Substitutions in a nanobody against an AraC-type domain protein

The target was an AraC-type arabinose-binding/dimerisation domain-containing protein from Dikarya.

Target sequence: MSSKDAEKQVRSWGFSHVFTWTDSPNYHYNPHRHDGMTTHLILSGELTVSYPEDDPDRKETLGPGARFDVPAGKVHEVWVGKEGCTYVIGE

Starting nanobody, numbered sequentially along the chain: QVQLVESGGGLVQAGGSLRLSCAASGFTFGPYIMAWFRRAPGKEREFVAYIEWINDKTEYTDSVKGRFTISRDHAKNTVSLQMNSLRPEDTAVYYCAKIFLGPNYNKEYWGQGTRVTVSA

A model of the two together, with the target as the first chain:
């Protein structure tokens, strides 16, 4: 699926600010939160996500085709896979 | 929409201190830097400092290292610039910026600026 098709799909889910983002291999996002809900549609590579408020020991690895949403204000931590990750962001 | 509003500028004597603040609103997804730039009279806008919004990594232009400190407050969605040991050459309009720099997404958002005047 092209990034343009994927962005169209994410906009169809109701998100108004939509763009494709690429993270470098092994990049790490410390625990953080956003004011609004965000969606992530993975196009290539992997992201591993944890929700420390729920269970800091539980991590989920997501690959191409996967969607994950983070509710407004929910703390999350993210690890980018060893080959990087390209995904569409919607908020 | 992203909106950035700077505050804290003013007139101060050389050797003094000021703290600038930038309140951000709009979308908040976080792989961006927040930055301060400044424009002195008759000059082009120049980089001062940035901070990675999520991970805290900071960088400074050489002329302000050891004197200025950039910081952010996730709860208030603000970035600040503590300016110590001010010099007349720090006189400028200071601008806050939110910057996405990725291989396939590049966007810059700018505030309207706050004036800092450092008298001899």

All structures and effects on binding described here were computed, and none was measured.

Trial 1 changed P to V at position 103, in CDR3, and predicted affinity was much lower. The proline had rested against target T22, which valine only grazed. Binder F100 and N104 also lost their packing against target F19 and T20, respectively, suggesting that the rigid proline ring helped shape the loop. The starting design remained the parent.

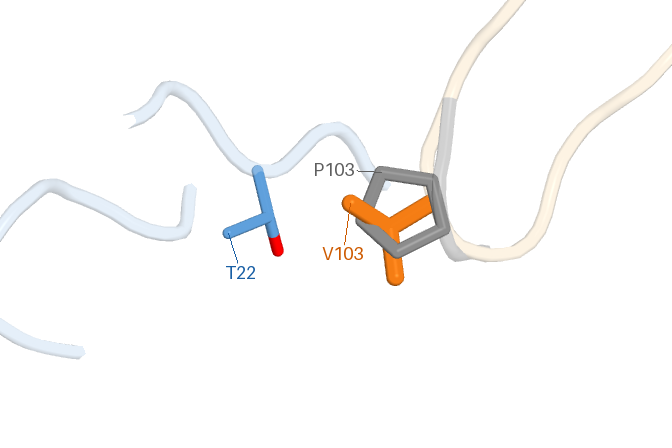
P to V at position 103 beside target T22, with the old side chain gray, the new one orange and the target blue. Dashes in these pictures mark polar contacts in a single prediction; only those that persist from model to model count as bonds in the text.

Trial 2, G to N at position 102 in CDR3, was predicted to boost binding. Glycine had scarcely reached target W21, whereas asparagine packed against it and hydrogen-bonded to the backbone of target T22. A short amide is well suited to pairing with the exposed backbone of a strand, and this probably outweighed the loss of packing between binder P103 and target T22. The variant became the parent.

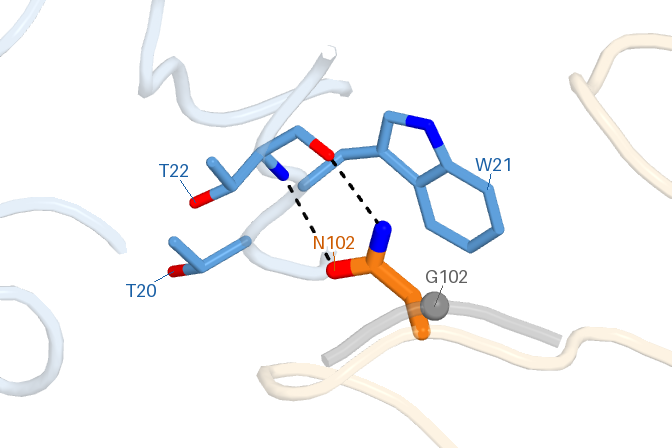
G to N at position 102, with target T20, W21 and T22.

In trial 3, N to L at position 102 brought a large predicted loss. No reliable binding pose emerged, and asparagine was kept. Leucine is similar in size, but its side chain cannot make the hydrogen bond to the target T22 backbone, which may explain the result.

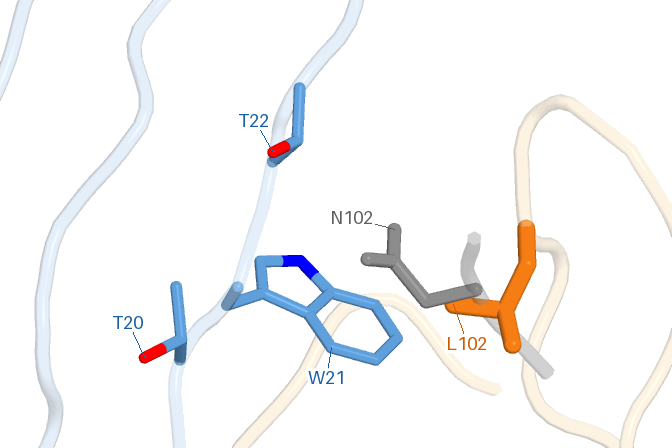
N to L at position 102, with target T20, W21 and T22.

Trial 4 changed F to T at position 27, in CDR1, and the variant was predicted to bind more tightly. The phenyl ring had lain against target H17 and E91, while threonine only brushed E91. Binder T28 now packed against target H17, and binder F29 gained target loop residues D35 and G36 while leaving I89. Removing the bulky ring may have let its neighbors settle more favorably. The substitution was carried forward.

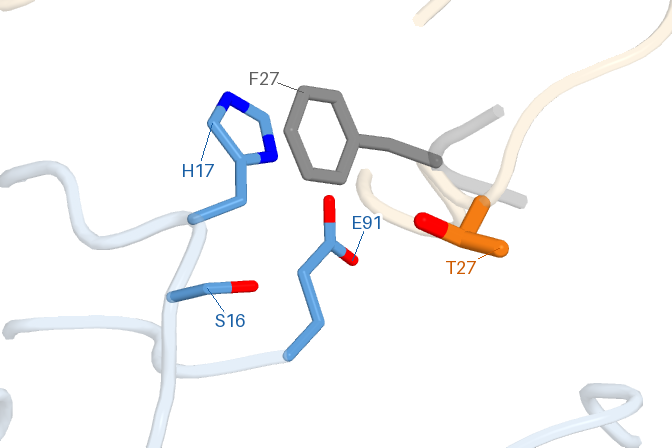
F to T at position 27, with target S16, H17 and E91.

Trial 5, Y to V at position 105 in CDR3, was predicted to diminish binding greatly. Tyrosine had covered target H17, F19 and W21 and hydrogen-bonded to H17. The variant could not be placed with confidence, plausibly because valine is too short to span this aromatic patch and has no hydroxyl. The parent was unchanged.

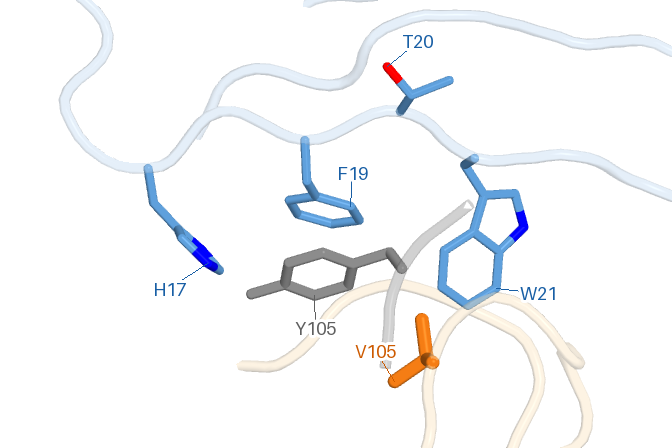
Y to V at position 105, with target H17, F19, T20 and W21.

Trial 6 applied N to L at position 102 to the parent now carrying T27, and predicted affinity was far lower. No dependable pose replaced the one in which asparagine met target W21 and T22, so the altered CDR1 apparently did not compensate. Asparagine stayed.

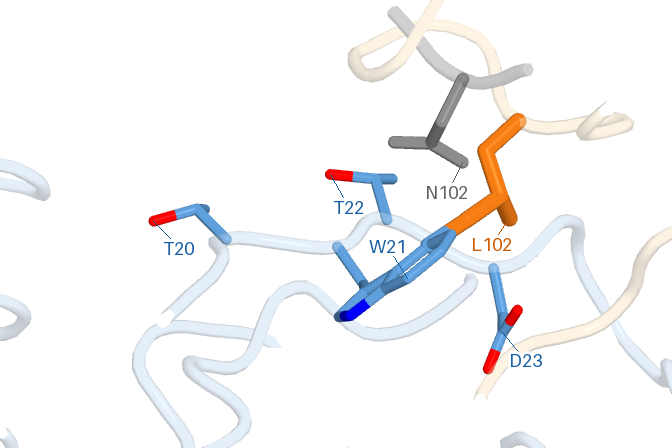
N to L at position 102, with target T20 to D23.

In trial 7, F to I at position 100 in CDR3 gave a large predicted loss. Phenylalanine had touched target H17, F19 and W21, but isoleucine reached only W21. In CDR1, T28 and P31 lost their packing against target H17 and I89, respectively, and G30 lost its backbone hydrogen bond to target E91. The broad ring thus seemed to help seat both loops, and it was retained.

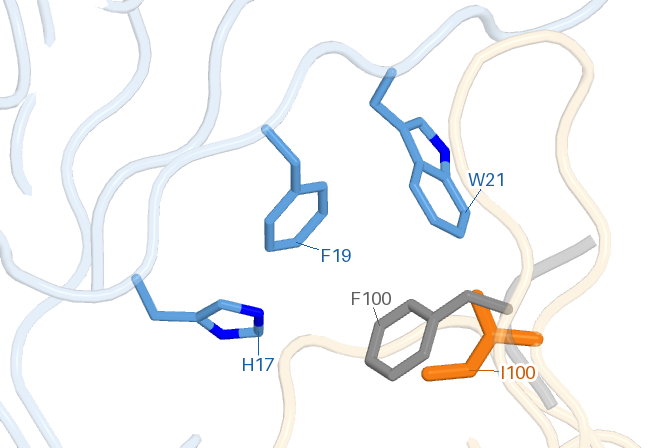
F to I at position 100, with target H17, F19 and W21.

Trial 8 changed Y to N at position 105, and the variant was predicted to bind far more weakly. Its pose was uncertain, and it was set aside. Although asparagine can form hydrogen bonds, it probably lacked the reach and flat surface that tyrosine offered target H17, F19 and W21.

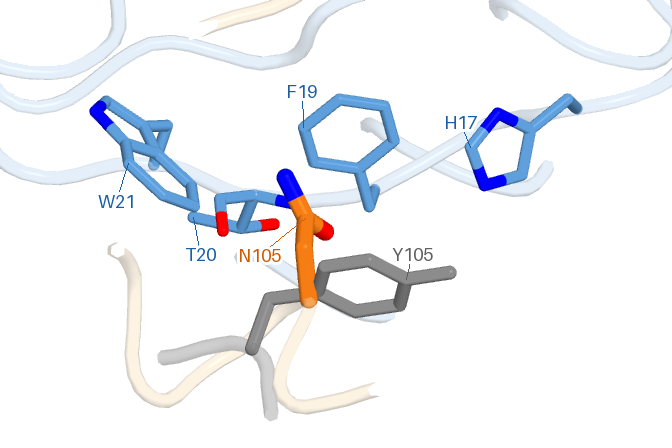
Y to N at position 105, overlaid on the parent's pose, with target H17, F19, T20 and W21.

With N to F at position 102, in trial 9, predicted affinity was much lower. A phenyl ring might in principle stack on target W21, but no convincing complex was obtained. Added bulk and the loss of the amide that bonded to target T22 were both possible causes. The parent stood.

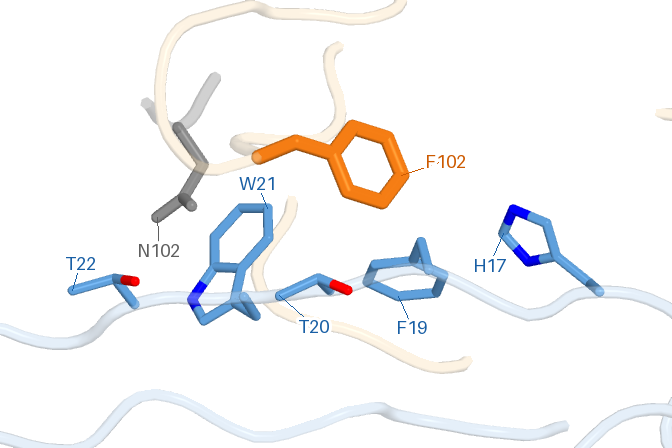
N to F at position 102, overlaid on the parent's pose, with target H17 and F19 to T22.

Trial 10, Y to G at position 105, produced a large predicted loss and was not kept. Glycine removed the whole side chain that had met target H17, F19 and W21, and may also have loosened CDR3. The variant had no well-defined pose.

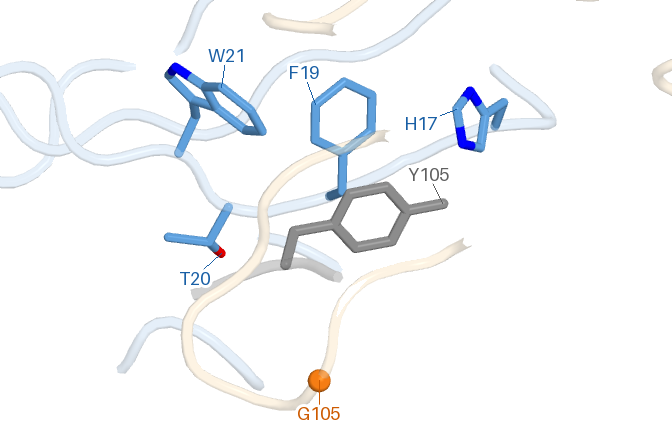
Y to G at position 105, overlaid on the parent's pose, with target H17, F19, T20 and W21.

In trial 11, I to V at position 54 in CDR2 was predicted to diminish binding. Both side chains packed against target Y29 and H32. Elsewhere, binder T28 exchanged packing against target H17 for backbone hydrogen bonds to target H34 and E91, and binder F29 shifted from target D35 and G36 to I89. These mixed changes did not clearly explain the result, though the smaller valine may have fitted less snugly. Isoleucine was retained.

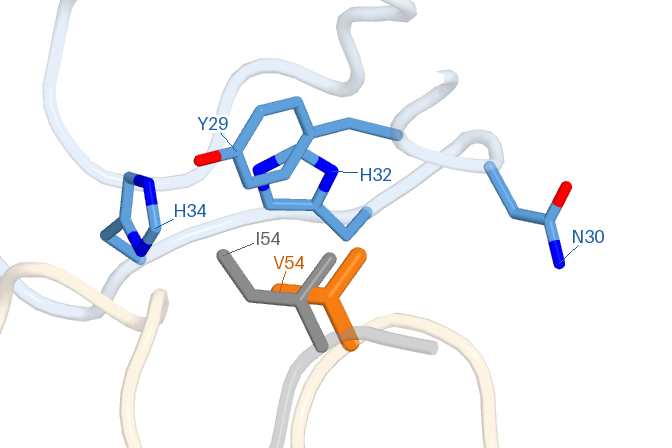
I to V at position 54, with target Y29, N30, H32 and H34.

Trial 12 changed E to L at position 52, in CDR2, and predicted affinity was far lower. Glutamate had hydrogen-bonded to target Y27, which a hydrocarbon side chain cannot do. The lack of a reliable pose with leucine suggested that this polar contact mattered, and glutamate stayed.

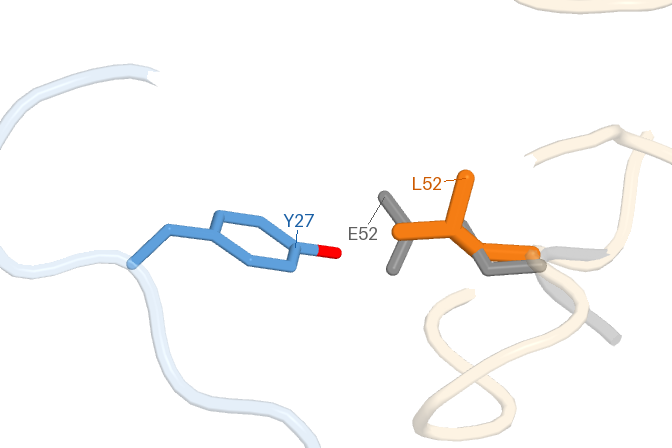
E to L at position 52, overlaid on the parent's pose, with target Y27.

Trial 13, Y to R at position 105, was predicted to diminish binding sharply. The variant could not be positioned reliably and was dropped. Arginine is long and can donate hydrogen bonds, but its flexible, charged chain was presumably a poor replacement for a ring against target H17, F19 and W21.

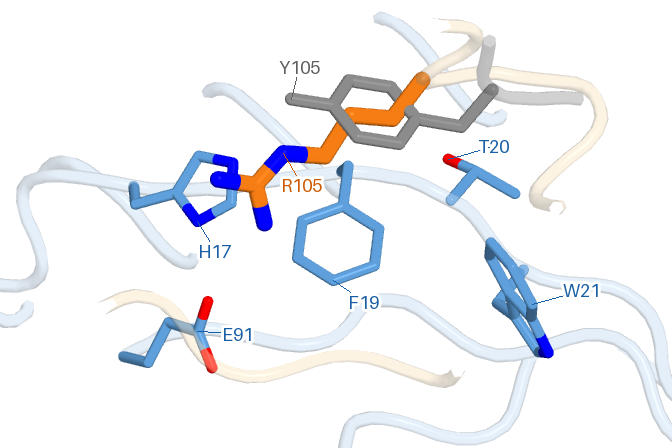
Y to R at position 105, overlaid on the parent's pose, with target H17, F19 to W21 and E91.

In trial 14, N to G at position 55 in CDR2 led to a large predicted loss. Asparagine had hydrogen-bonded to target Y27 and to the backbone of target H28 and N30, while also packing against N30. Glycine gave no trustworthy pose, consistent with the amide anchoring CDR2. The parent was kept.

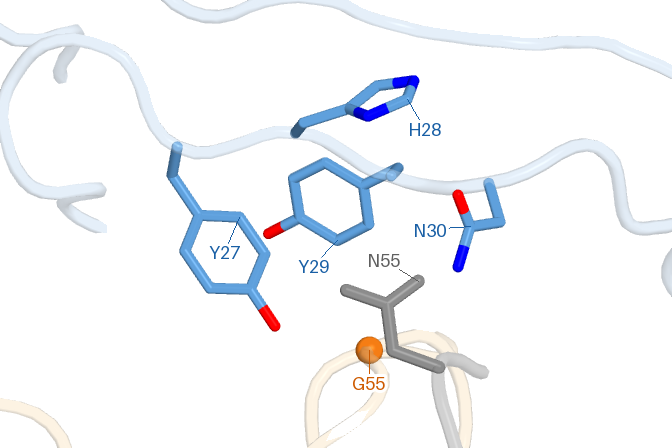
N to G at position 55, with target Y27, H28, Y29 and N30.

Trial 15 changed D to E at position 56, in CDR2, and predicted affinity was higher. Neither residue made lasting contact with the target, and the substitution lengthened the side chain without altering its charge. Binder framework residue H74 newly packed against target R33, so the effect may have been indirect, although the contacts did not show how. This variant became the parent.

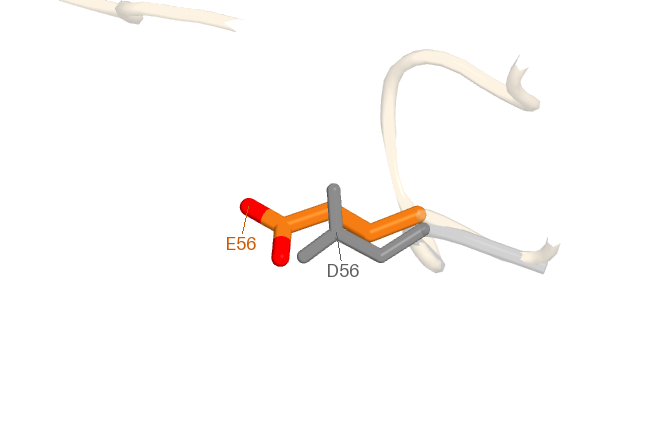
D to E at position 56, with no target residue near enough to be drawn.

After N to S at position 102, in trial 16, the nanobody was predicted to bind more weakly. Serine still lay against target W21 but made no hydrogen bond to the target T22 backbone. Binder N104 bonded to that backbone instead, and binder H74 lost contact with target R33. A small polar residue seemed better tolerated here than leucine or phenylalanine, but asparagine was retained.

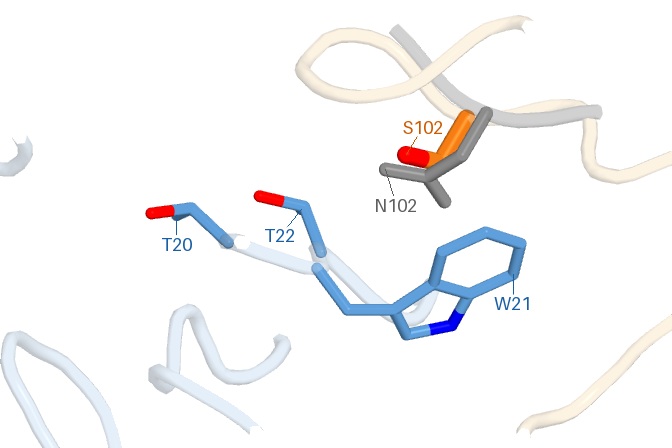
N to S at position 102, with target T20, W21 and T22.

Trial 17 introduced Y to R at position 105 into the parent carrying E56, with a large predicted loss. The pose was again uncertain, presumably for want of the ring against target H17, F19 and W21. Tyrosine stayed.

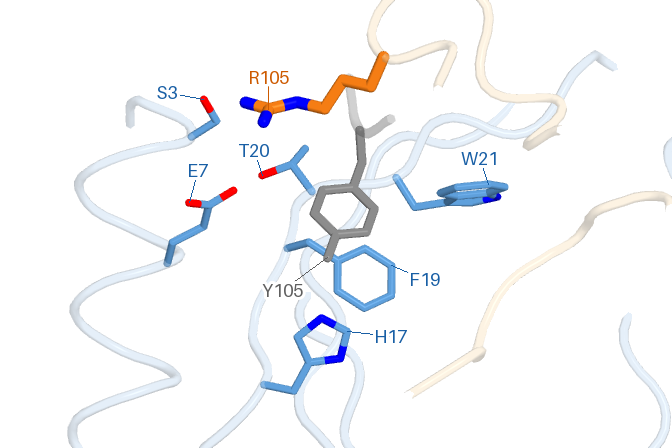
Y to R at position 105, with target S3, E7, H17 and F19 to W21.

Trial 18 made the N to L substitution at position 102 in the same parent, and predicted affinity was much lower. As before, no credible complex was modelled once leucine replaced the amide that bonded to target T22. The variant was discarded.

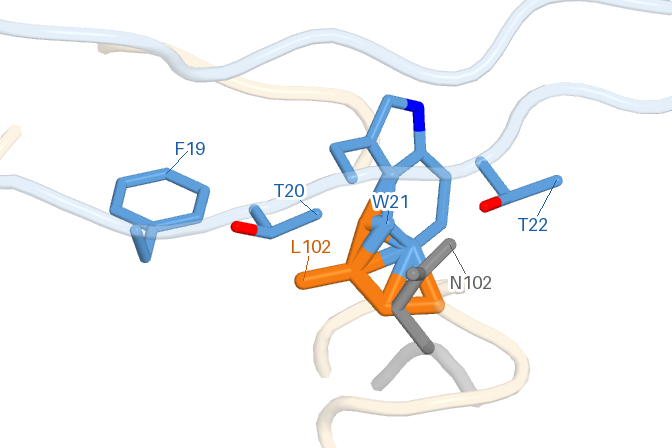
N to L at position 102, with target F19 to T22.

Trial 19, Y to E at position 105, was predicted to diminish binding greatly. No reliable pose was found, and the parent was kept. Glutamate might accept a hydrogen bond from target H17, but burying its charge against target F19 and W21 would probably be costly.

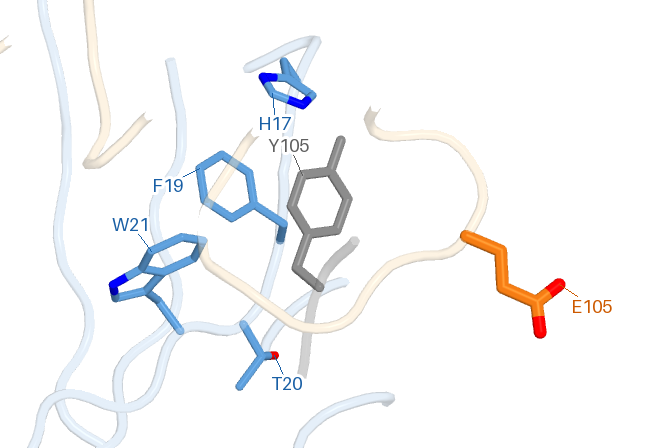
Y to E at position 105, overlaid on the parent's pose, with target H17, F19, T20 and W21.

The best design was that of trial 15, combining G to N at position 102, F to T at position 27 and D to E at position 56. It was predicted to bind far more tightly than the starting nanobody, and its interface was modelled with confidence.

Its sequence was: QVQLVESGGGLVQAGGSLRLSCAASGTTFGPYIMAWFRRAPGKEREFVAYIEWINEKTEYTDSVKGRFTISRDHAKNTVSLQMNSLRPEDTAVYYCAKIFLNPNYNKEYWGQGTRVTVSA

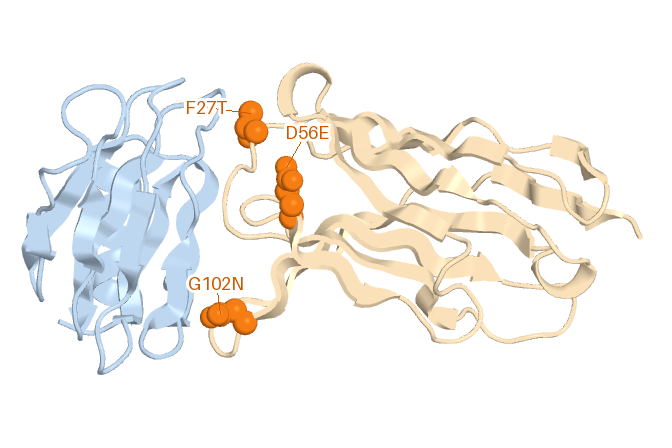
The whole final complex, with the target pale blue, the binder pale orange and the side chains that differ from the start as orange spheres.

Overall, the predictions favored aromatic side chains over the target's strand residues H17, F19 and W21, supplied by binder F100 and Y105. No other aromatic was tried at position 105, so the roles of the ring and hydroxyl were not separated. They also favored polar groups able to reach specific partners: binder N102 at the target T22 backbone, N55 at the target H28 and N30 backbone, and E52 and N55 at target Y27. Binder N104 against target T20 and T22, and CDR1 residues 28 to 31, also carried the modelled interface but were never varied.

Around these contacts, the predictions preferred proline to valine at binder position 103, isoleucine to valine at 54, threonine to phenylalanine at 27 and glutamate to aspartate at 56. The changes they most disfavored were losing the ring at 100 or 105, placing a bulky hydrophobic residue at 52 or 102, removing the amide at 55 and exchanging the CDR3 proline for valine.